Mutating a minibinder against a DUF1857-domain-containing protein

The target is a DUF1857-domain-containing protein from Clavicipitaceae.

Target sequence: MPTINVAATVPINPPNTTPLTHGQVWAGLRRKIRTPRDFVPVIKNCDIISDENGLVSRRVVFEGGKTVMETCREYAPNRIHFTVDDGSEVQNVISLGQDGNLYLTYSFSWKLEGVVDGGETFQEEEAKNQNMAIAAVTKSIEAIREMVADGRIQ

Starting binder sequence: MTVEEMAKALGIESEKDLEDAIFSADFLYGRGLPLSDEEALAIYGYVKKYDFDYEEYEKMSKEERKEVVKKALEDVKK

The predicted pose of the binder on its target:
Amino acid sequence: MPTINVAATVPINPPNTTPLTHGQVWAGLRRKIRTPRDFVPVIKNCDIISDENGLVSRRVVFEGGKTVMETCREYAPNRIHFTVDDGSEVQNVISLGQDGNLYLTYSFSWKLEGVVDGGETFQEEEAKNQNMAIAAVTKSIEAIREMVADGRIQ
Amino acid sequence: MTVEEMAKALGIESEKDLEDAIFSADFLYGRGLPLSDEEALAIYGYVKKYDFDYEEYEKMSKEERKEVVKKALEDVKK
């Protein structure tokens, strides 16, 4: 089964934006673990199975009934590692650049069912997933900005 | 039917919510079968409207999944 590996980095505080602090972004990522519906609109439900010692197990149900079990390990204050029951993996990383700016990186390893061999179909899926990775990081930052602006995140 | 008309029919009022719906549907239902924006939005609406069985969709061949997307496109025009 082929695996698609993509990653995307976006500056957290581009010019002419109200700065988000490291702590605000971290709080946002922790919120995404526990109430992912605020970040991913196709999620119908999320049940937290356990949440102890920086390890969260959750059941996520999507529109249409797709259900995934995930383990989310927090490496406070800057990294979360998601393991999905299909063998896929995701990391969310807050990093400090040499320029002094904060960056948010998502890294994905997706297990790809129903796609045979390399070639055009695999390359199309890879490009799609790269665009989706960029969008996912961007949308997360936008959601966190909204939550800071309306007081859901201090 | 345009993407804008589909969005209105589905009660999607903001460009942000439209982009999120297309992204999420493409993520869930477009693996191994690239979807246009119209196709993604149609299957988003189809999933919400009917008792859609994702597990059966996941088992389908590429051609079988194309037929589901076609049904979703036809359904949104009703």

All structures and outcomes below are computed predictions, and none has been confirmed by experiment.

Round 1. F27L exchanges an aromatic side chain in the binder's second helix for a smaller aliphatic one. The starting design, which is the first baseline, has no reliable placement on the target, so F27 has no contacts to assign. Predicted binding stays about the same. The variant is just as uncertainly placed, and the baseline stands.

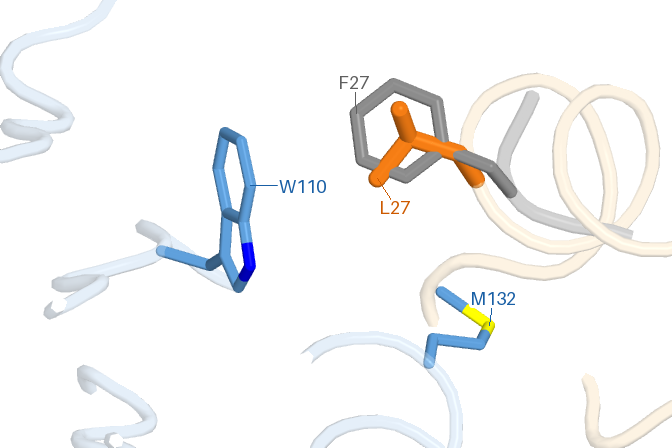
F27L near target W110 and M132, with the old side chain in gray, the new one in orange and target residues in blue. The close-ups each come from a single predicted structure, whose polar contacts are dashed; some don't hold up in repeat predictions, and the text doesn't count them.

Round 2. D26S/R31H removes a negative charge from helix 2 and shortens a basic residue in the following loop. Neither original residue has a dependable partner. The double mutant underperforms in silico and is dropped. It also lacks a settled pose, so no contact explains the loss, and the two mutations cannot be separated.

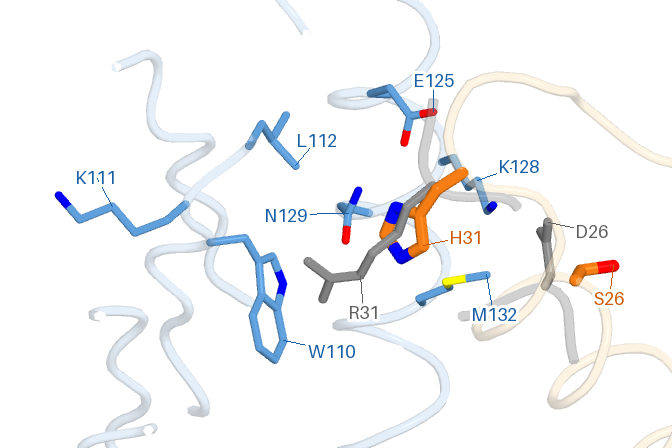
D26S/R31H, with target residues including W110, E125, K128 and M132.

Round 3. F27I puts a beta-branched side chain in place of the same phenylalanine, whose contacts are still undefined. The variant ties with the baseline in silico, and F27 stays. I27 does rest against target M132, suggesting that this position can reach a hydrophobic surface, but the contact brings no overall advantage.

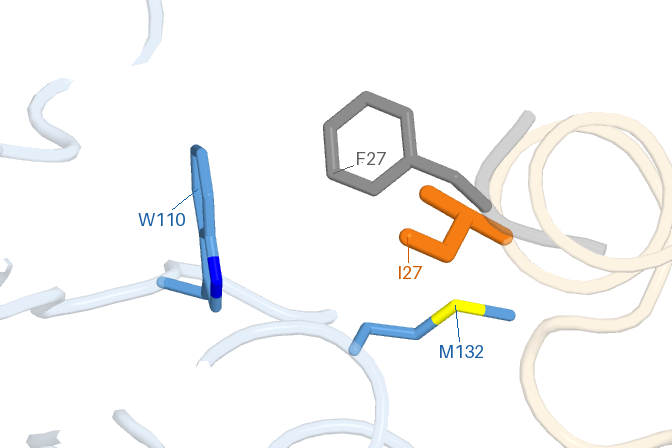
F27I beside target W110 and M132.

Round 4. R65I replaces a charged residue in binder helix 5, with no established target contact, by a hydrophobic one. The result is a poorer predicted binder and is set aside. Its position on the target remains unresolved, leaving the decline without a structural explanation.

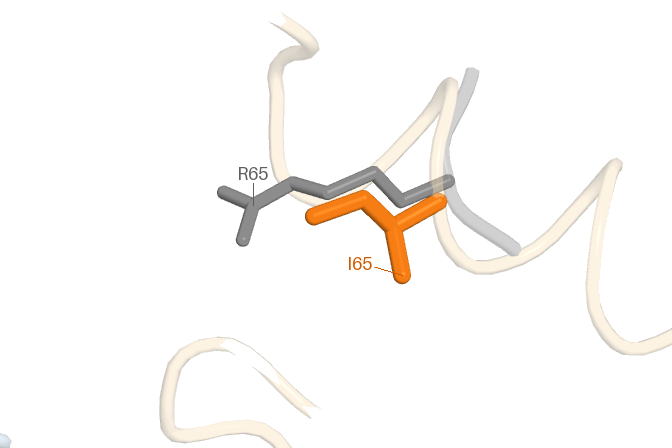
R65I, with the old binder laid onto the new pose and no target residue near enough to draw.

Round 5. P34D changes a proline in the binder loop after helix 2, again without known contacts. This variant is predicted to bind better and becomes the baseline. The complex now has a credible pose, although D34 itself holds no consistent contact with the target. The benefit may be indirect: proline restricts the backbone and lacks an amide hydrogen, so replacing it could let the loop adopt a more suitable shape.

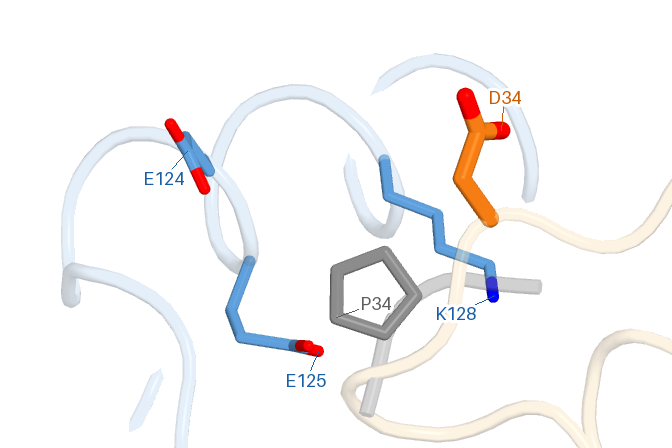
P34D with target E124, E125 and K128.

Round 6. D26N neutralizes a helix 2 aspartate that, in the new baseline, forms a salt bridge with target K128 and lies against target M132. Predicted binding is worse, so D26 is retained. The variant loses its defined placement. Since asparagine is nearly the same size as aspartate, the missing charge opposite the lysine is the likely cause.

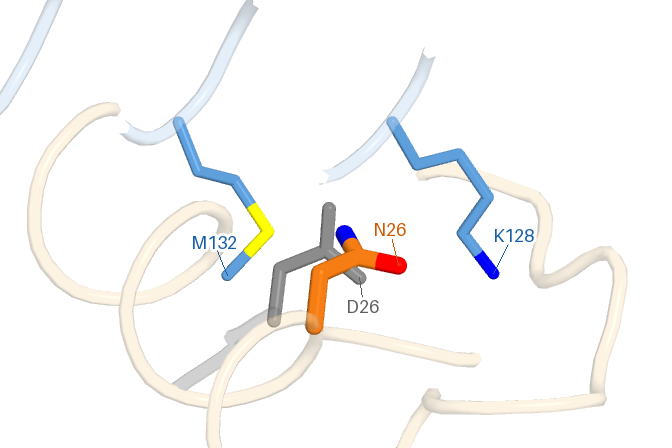
D26N beside target K128 and M132.

Round 7. A21E/K59D introduces acids into binder helices 2 and 4. A21 only grazes target P41, and K59 has no regular partner. The pair underperforms the baseline in silico and is discarded. No trustworthy pose remains. A carboxylate may be a poor neighbor for the nonpolar proline ring, but the charge reversal at position 59 could also be responsible.

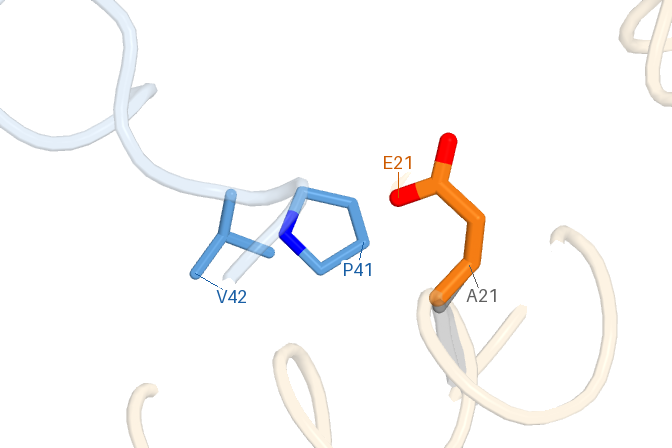
A21E near target P41 and V42.

Round 8. G30H adds a side chain at the end of helix 2, where the glycine hydrogen-bonds through its backbone to target K128. The mutant is a better predicted binder and is carried forward. H30 hydrogen-bonds to target E125 and packs against target K128 and M132. Elsewhere, binder S24 gains a hydrogen bond to the backbone of target V42, while binder L33 loses its backbone bond to target K128. Histidine probably suits this mixed patch because its ring offers both a polar nitrogen and a flat packing face.

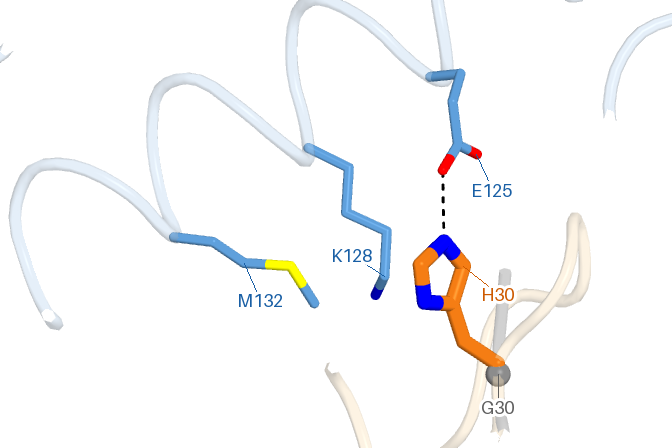
G30H with target E125, K128 and M132.

Round 9. D34P restores the original proline, now alongside H30, in place of an aspartate with no persistent target contact. The revertant is predicted to bind far worse, and D34 stays. The pose becomes uncertain again. Together with round 5, this shows that a residue can matter without a clear contact of its own, plausibly through loop conformation or overall charge.

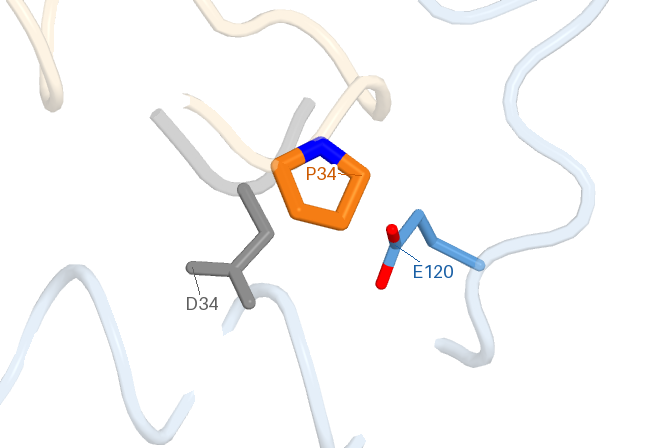
D34P with target E120.

Round 10. K48L replaces a helix 3 lysine that both lies along target E63 and forms a salt bridge with it. The variant outperforms in silico and takes over as the baseline. L48 keeps the packing against that glutamate without the charge pair. Binder E58 gains a salt bridge with target K66, and the hydrogen bond from binder S24 to target V42 disappears. An exposed salt bridge can be worth little, and leucine may cover the nonpolar stem of the glutamate more effectively than a flexible lysine.

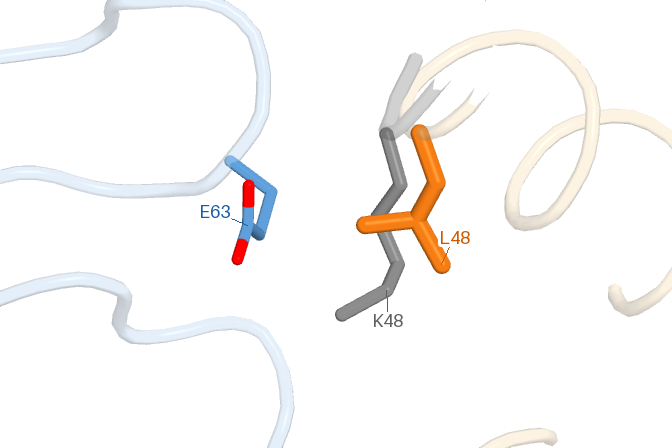
K48L beside target E63.

Round 11. D26N is applied to this newer baseline, where D26 still pairs with target K128 and packs against target M132. It gives a poorer predicted binder and is not kept. This time a pose survives, with the salt bridge gone and N26 only brushing the methionine. Binder F27 and H30 also lose their packing on target M132, F27 meets target F62 instead, and binder K16 loses its salt bridge with target E146. The aspartate's charge appears to help hold helix 2 in position.

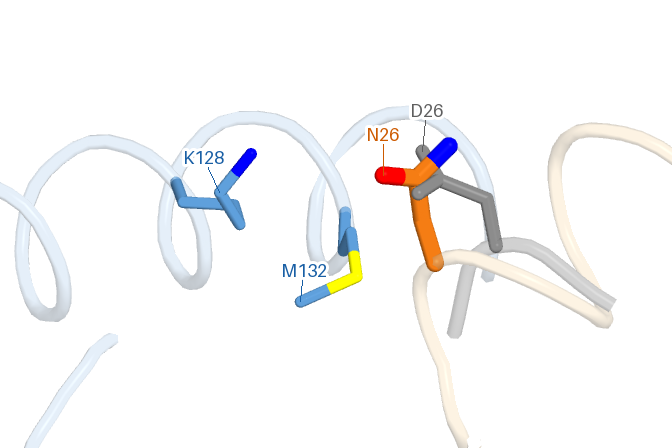
D26N with target K128 and M132.

Round 12. G32L places a bulky side chain in the loop after helix 2, where the glycine makes only glancing contact with target V115 and E125. Predicted binding falls sharply, and the baseline is unchanged. The variant cannot be placed with confidence. The turn may need backbone angles that glycine adopts easily, or there may be too little room for leucine.

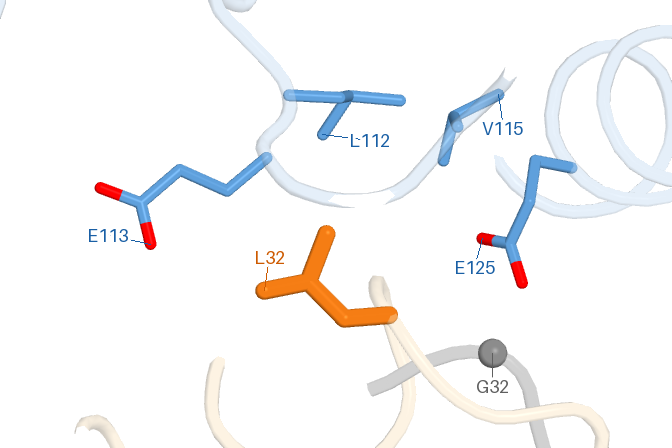
G32L among target L112, E113, V115 and E125.

Round 13. A25Y enlarges a helix 2 alanine that lightly touches target V42. The mutant is a much poorer predicted binder and is rejected. Y25 packs against target V42 and hydrogen-bonds to the backbone of target E63, but the pose shifts. Binder K16 loses its salt bridge with target E146, binder R31 its hydrogen bond to the backbone of target E113, and binder Y54 its backbone bond with target G64. Binder R31 also ends up near the like-charged target K66. The ring seems too large for the site, gaining local contacts by displacing the rest of the interface.

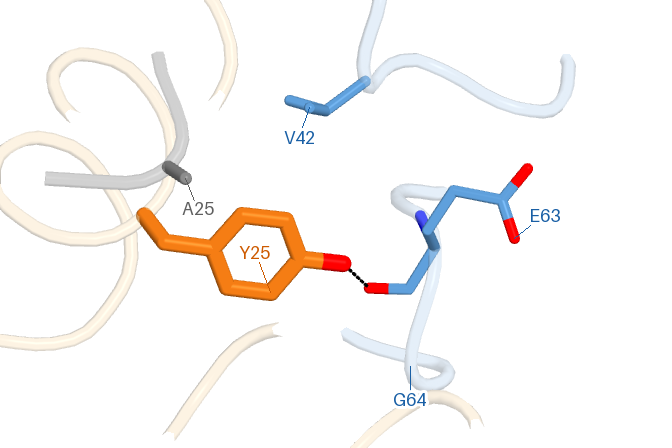
A25Y with target V42, E63 and G64.

Round 14. L48H substitutes an imidazole for the helix 3 leucine resting on target E63. It underperforms by a wide margin in silico, so L48 remains. No reliable pose is left to inspect. Of the three residues tried here, leucine and lysine both offer an aliphatic stretch to lay against the glutamate, which the polar histidine ring may be unable to replace.

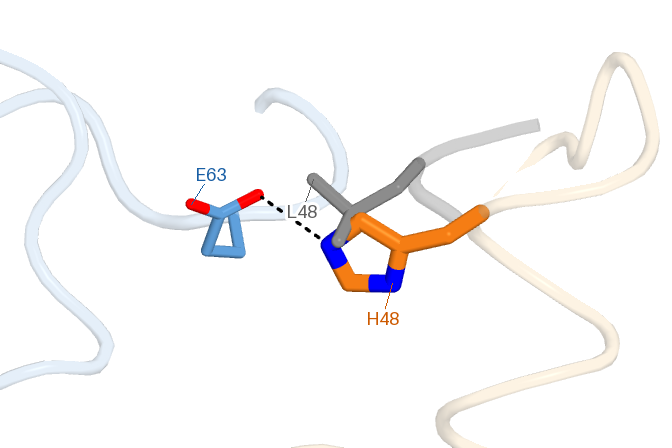
L48H beside target E63.

Round 15. G32L/K62R combines the leucine substitution at the loop glycine, which skims target V115 and E125, with a conservative change at a helix 5 lysine lacking any steady partner. The combination is predicted to bind far worse and is dropped. Its placement is undefined. G32L alone was similarly damaging in round 12, so it probably accounts for the result, and K62R evidently provides no rescue.

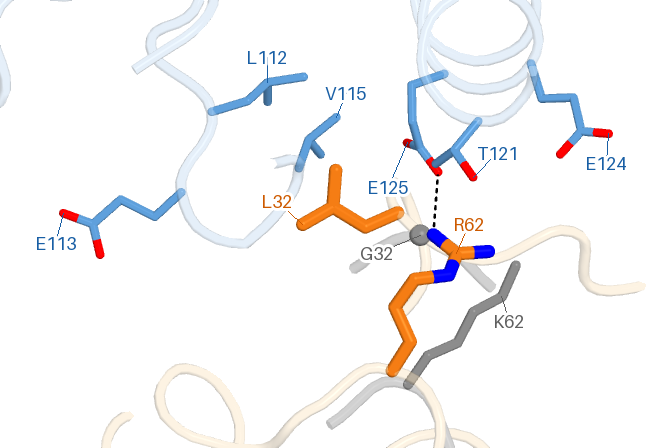
G32L/K62R, with target residues including L112, E113, V115 and E125.

Round 16. R31N shortens the binder loop arginine that hydrogen-bonds to the backbone of target E113 and packs against target V115. The variant is a far poorer predicted binder, leaving the baseline in place. It has no dependable pose. Lost contacts may contribute, but asparagine also has distinctive backbone preferences that could alter the turn.

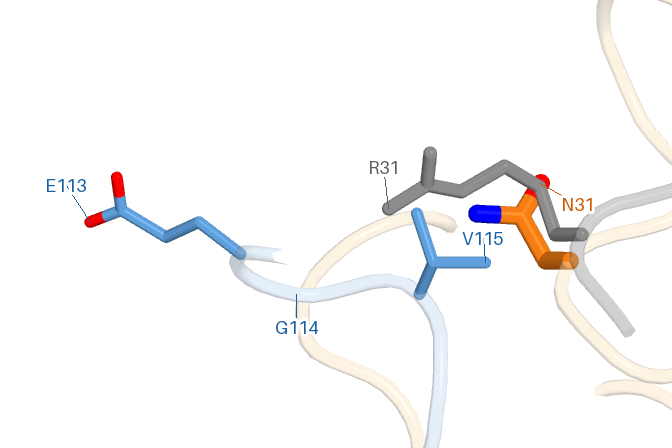
R31N near target E113, G114 and V115.

Round 17. A21I/R31V introduces two branched hydrophobic residues. A21 is in marginal contact with target P41, while R31 still engages target E113 and V115. The double mutant outperforms in silico and becomes the baseline. I21 now packs against target P41, V31 has no lasting target contact, and the salt bridge between binder E58 and target K66 is lost. Fuller coverage of the proline is a plausible source of the gain, though neither mutation is tested alone. The arginine's contacts are dispensable in this combination, so their loss may not be the whole explanation for round 16.

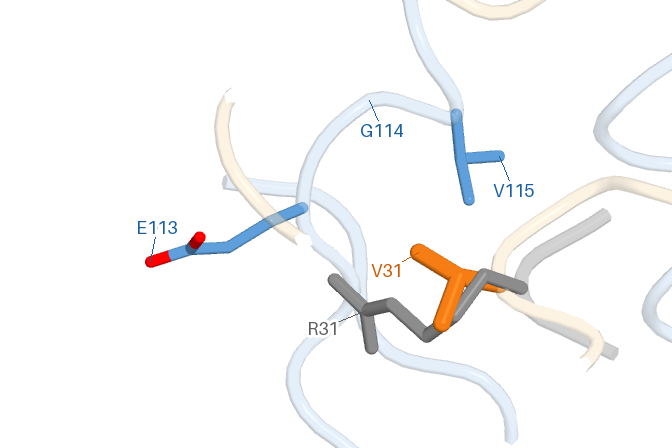
R31V near target E113, G114 and V115.

Round 18. L33P/Y44F changes a loop leucine that just reaches target K128 and removes the hydroxyl from a helix 3 tyrosine packed against target V42. The pair is predicted to bind much worse and is not adopted. A confident placement is lost. Proline may distort this loop, as suspected at position 34, but a role for the missing hydroxyl cannot be excluded.

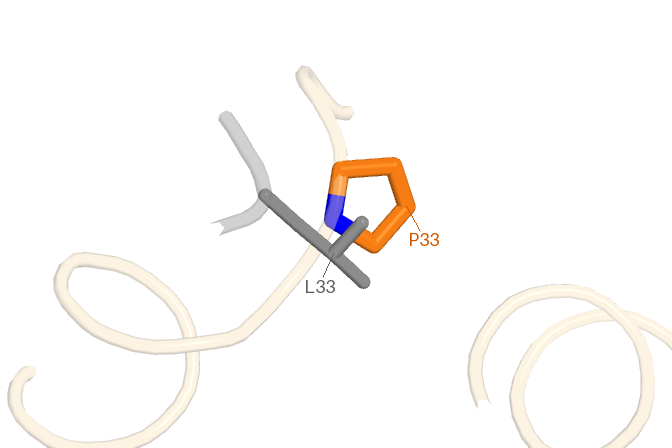
L33P, with the variant laid onto the earlier design's pose and no target residue near enough to draw.

Round 19. Y54Q replaces a helix 4 tyrosine that shares a backbone-to-backbone hydrogen bond with target G64 and packs against target K66. The mutant underperforms heavily in silico, and Y54 is kept. Q54 preserves the backbone bond and packs against both target residues, while binder E58 regains its salt bridge with target K66. These contacts do not explain the loss. The aromatic ring may give the lysine a broader surface or support the binder's own fold.

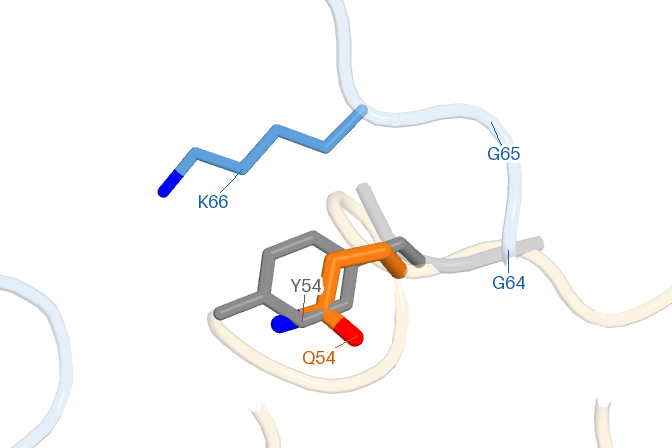
Y54Q with target G64, G65 and K66.

The best design is the baseline from round 17, carrying A21I/G30H/R31V/P34D/K48L. It is a far better predicted binder than the start, and its interface is modelled with confidence.

Final binder sequence: MTVEEMAKALGIESEKDLEDIIFSADFLYHVGLDLSDEEALAIYGYVLKYDFDYEEYEKMSKEERKEVVKKALEDVKK

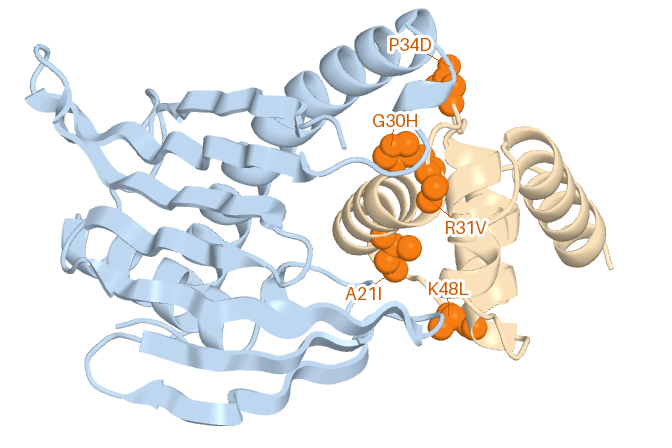
The final complex, with the target in pale blue, the binder in pale orange and side chains that differ from the start as orange spheres.

For this target, the predictions favor a largely hydrophobic face on binder helix 2. I21 covers target P41, S24 and L28 meet target V42, and L28 also reaches target F62. Binder F27 lies against target W110 and M132, and F23 against target M132, A135, A136 and K139. Polar contacts border this face: binder K16 pairs with target E146, D20 with target K139, and H30 hydrogen-bonds to target E125. Aspartates are favored at binder positions 26 and 34, although in the final model it is D34 that pairs with target K128, while D26 packs against target M132.

A second patch centers on target E63, G64 and K66. Here the predictions favor leucine at binder position 48 and tyrosine at 54. Binder V47 and F52 add packing, Y29 hydrogen-bonds to the backbone of target E63, and Y44 rests on nearby target V42. Many of these supporting residues are never mutated, so their roles rest on the model alone.

The predictions disfavor bulk at binder positions 25 and 32, proline at 34 and possibly 33, asparagine at 26 or 31, histidine at 48 and glutamine at 54. Overall, they favor side chains that fill the available space while preserving the loop and the pose, even at the cost of an individual salt bridge or hydrogen bond.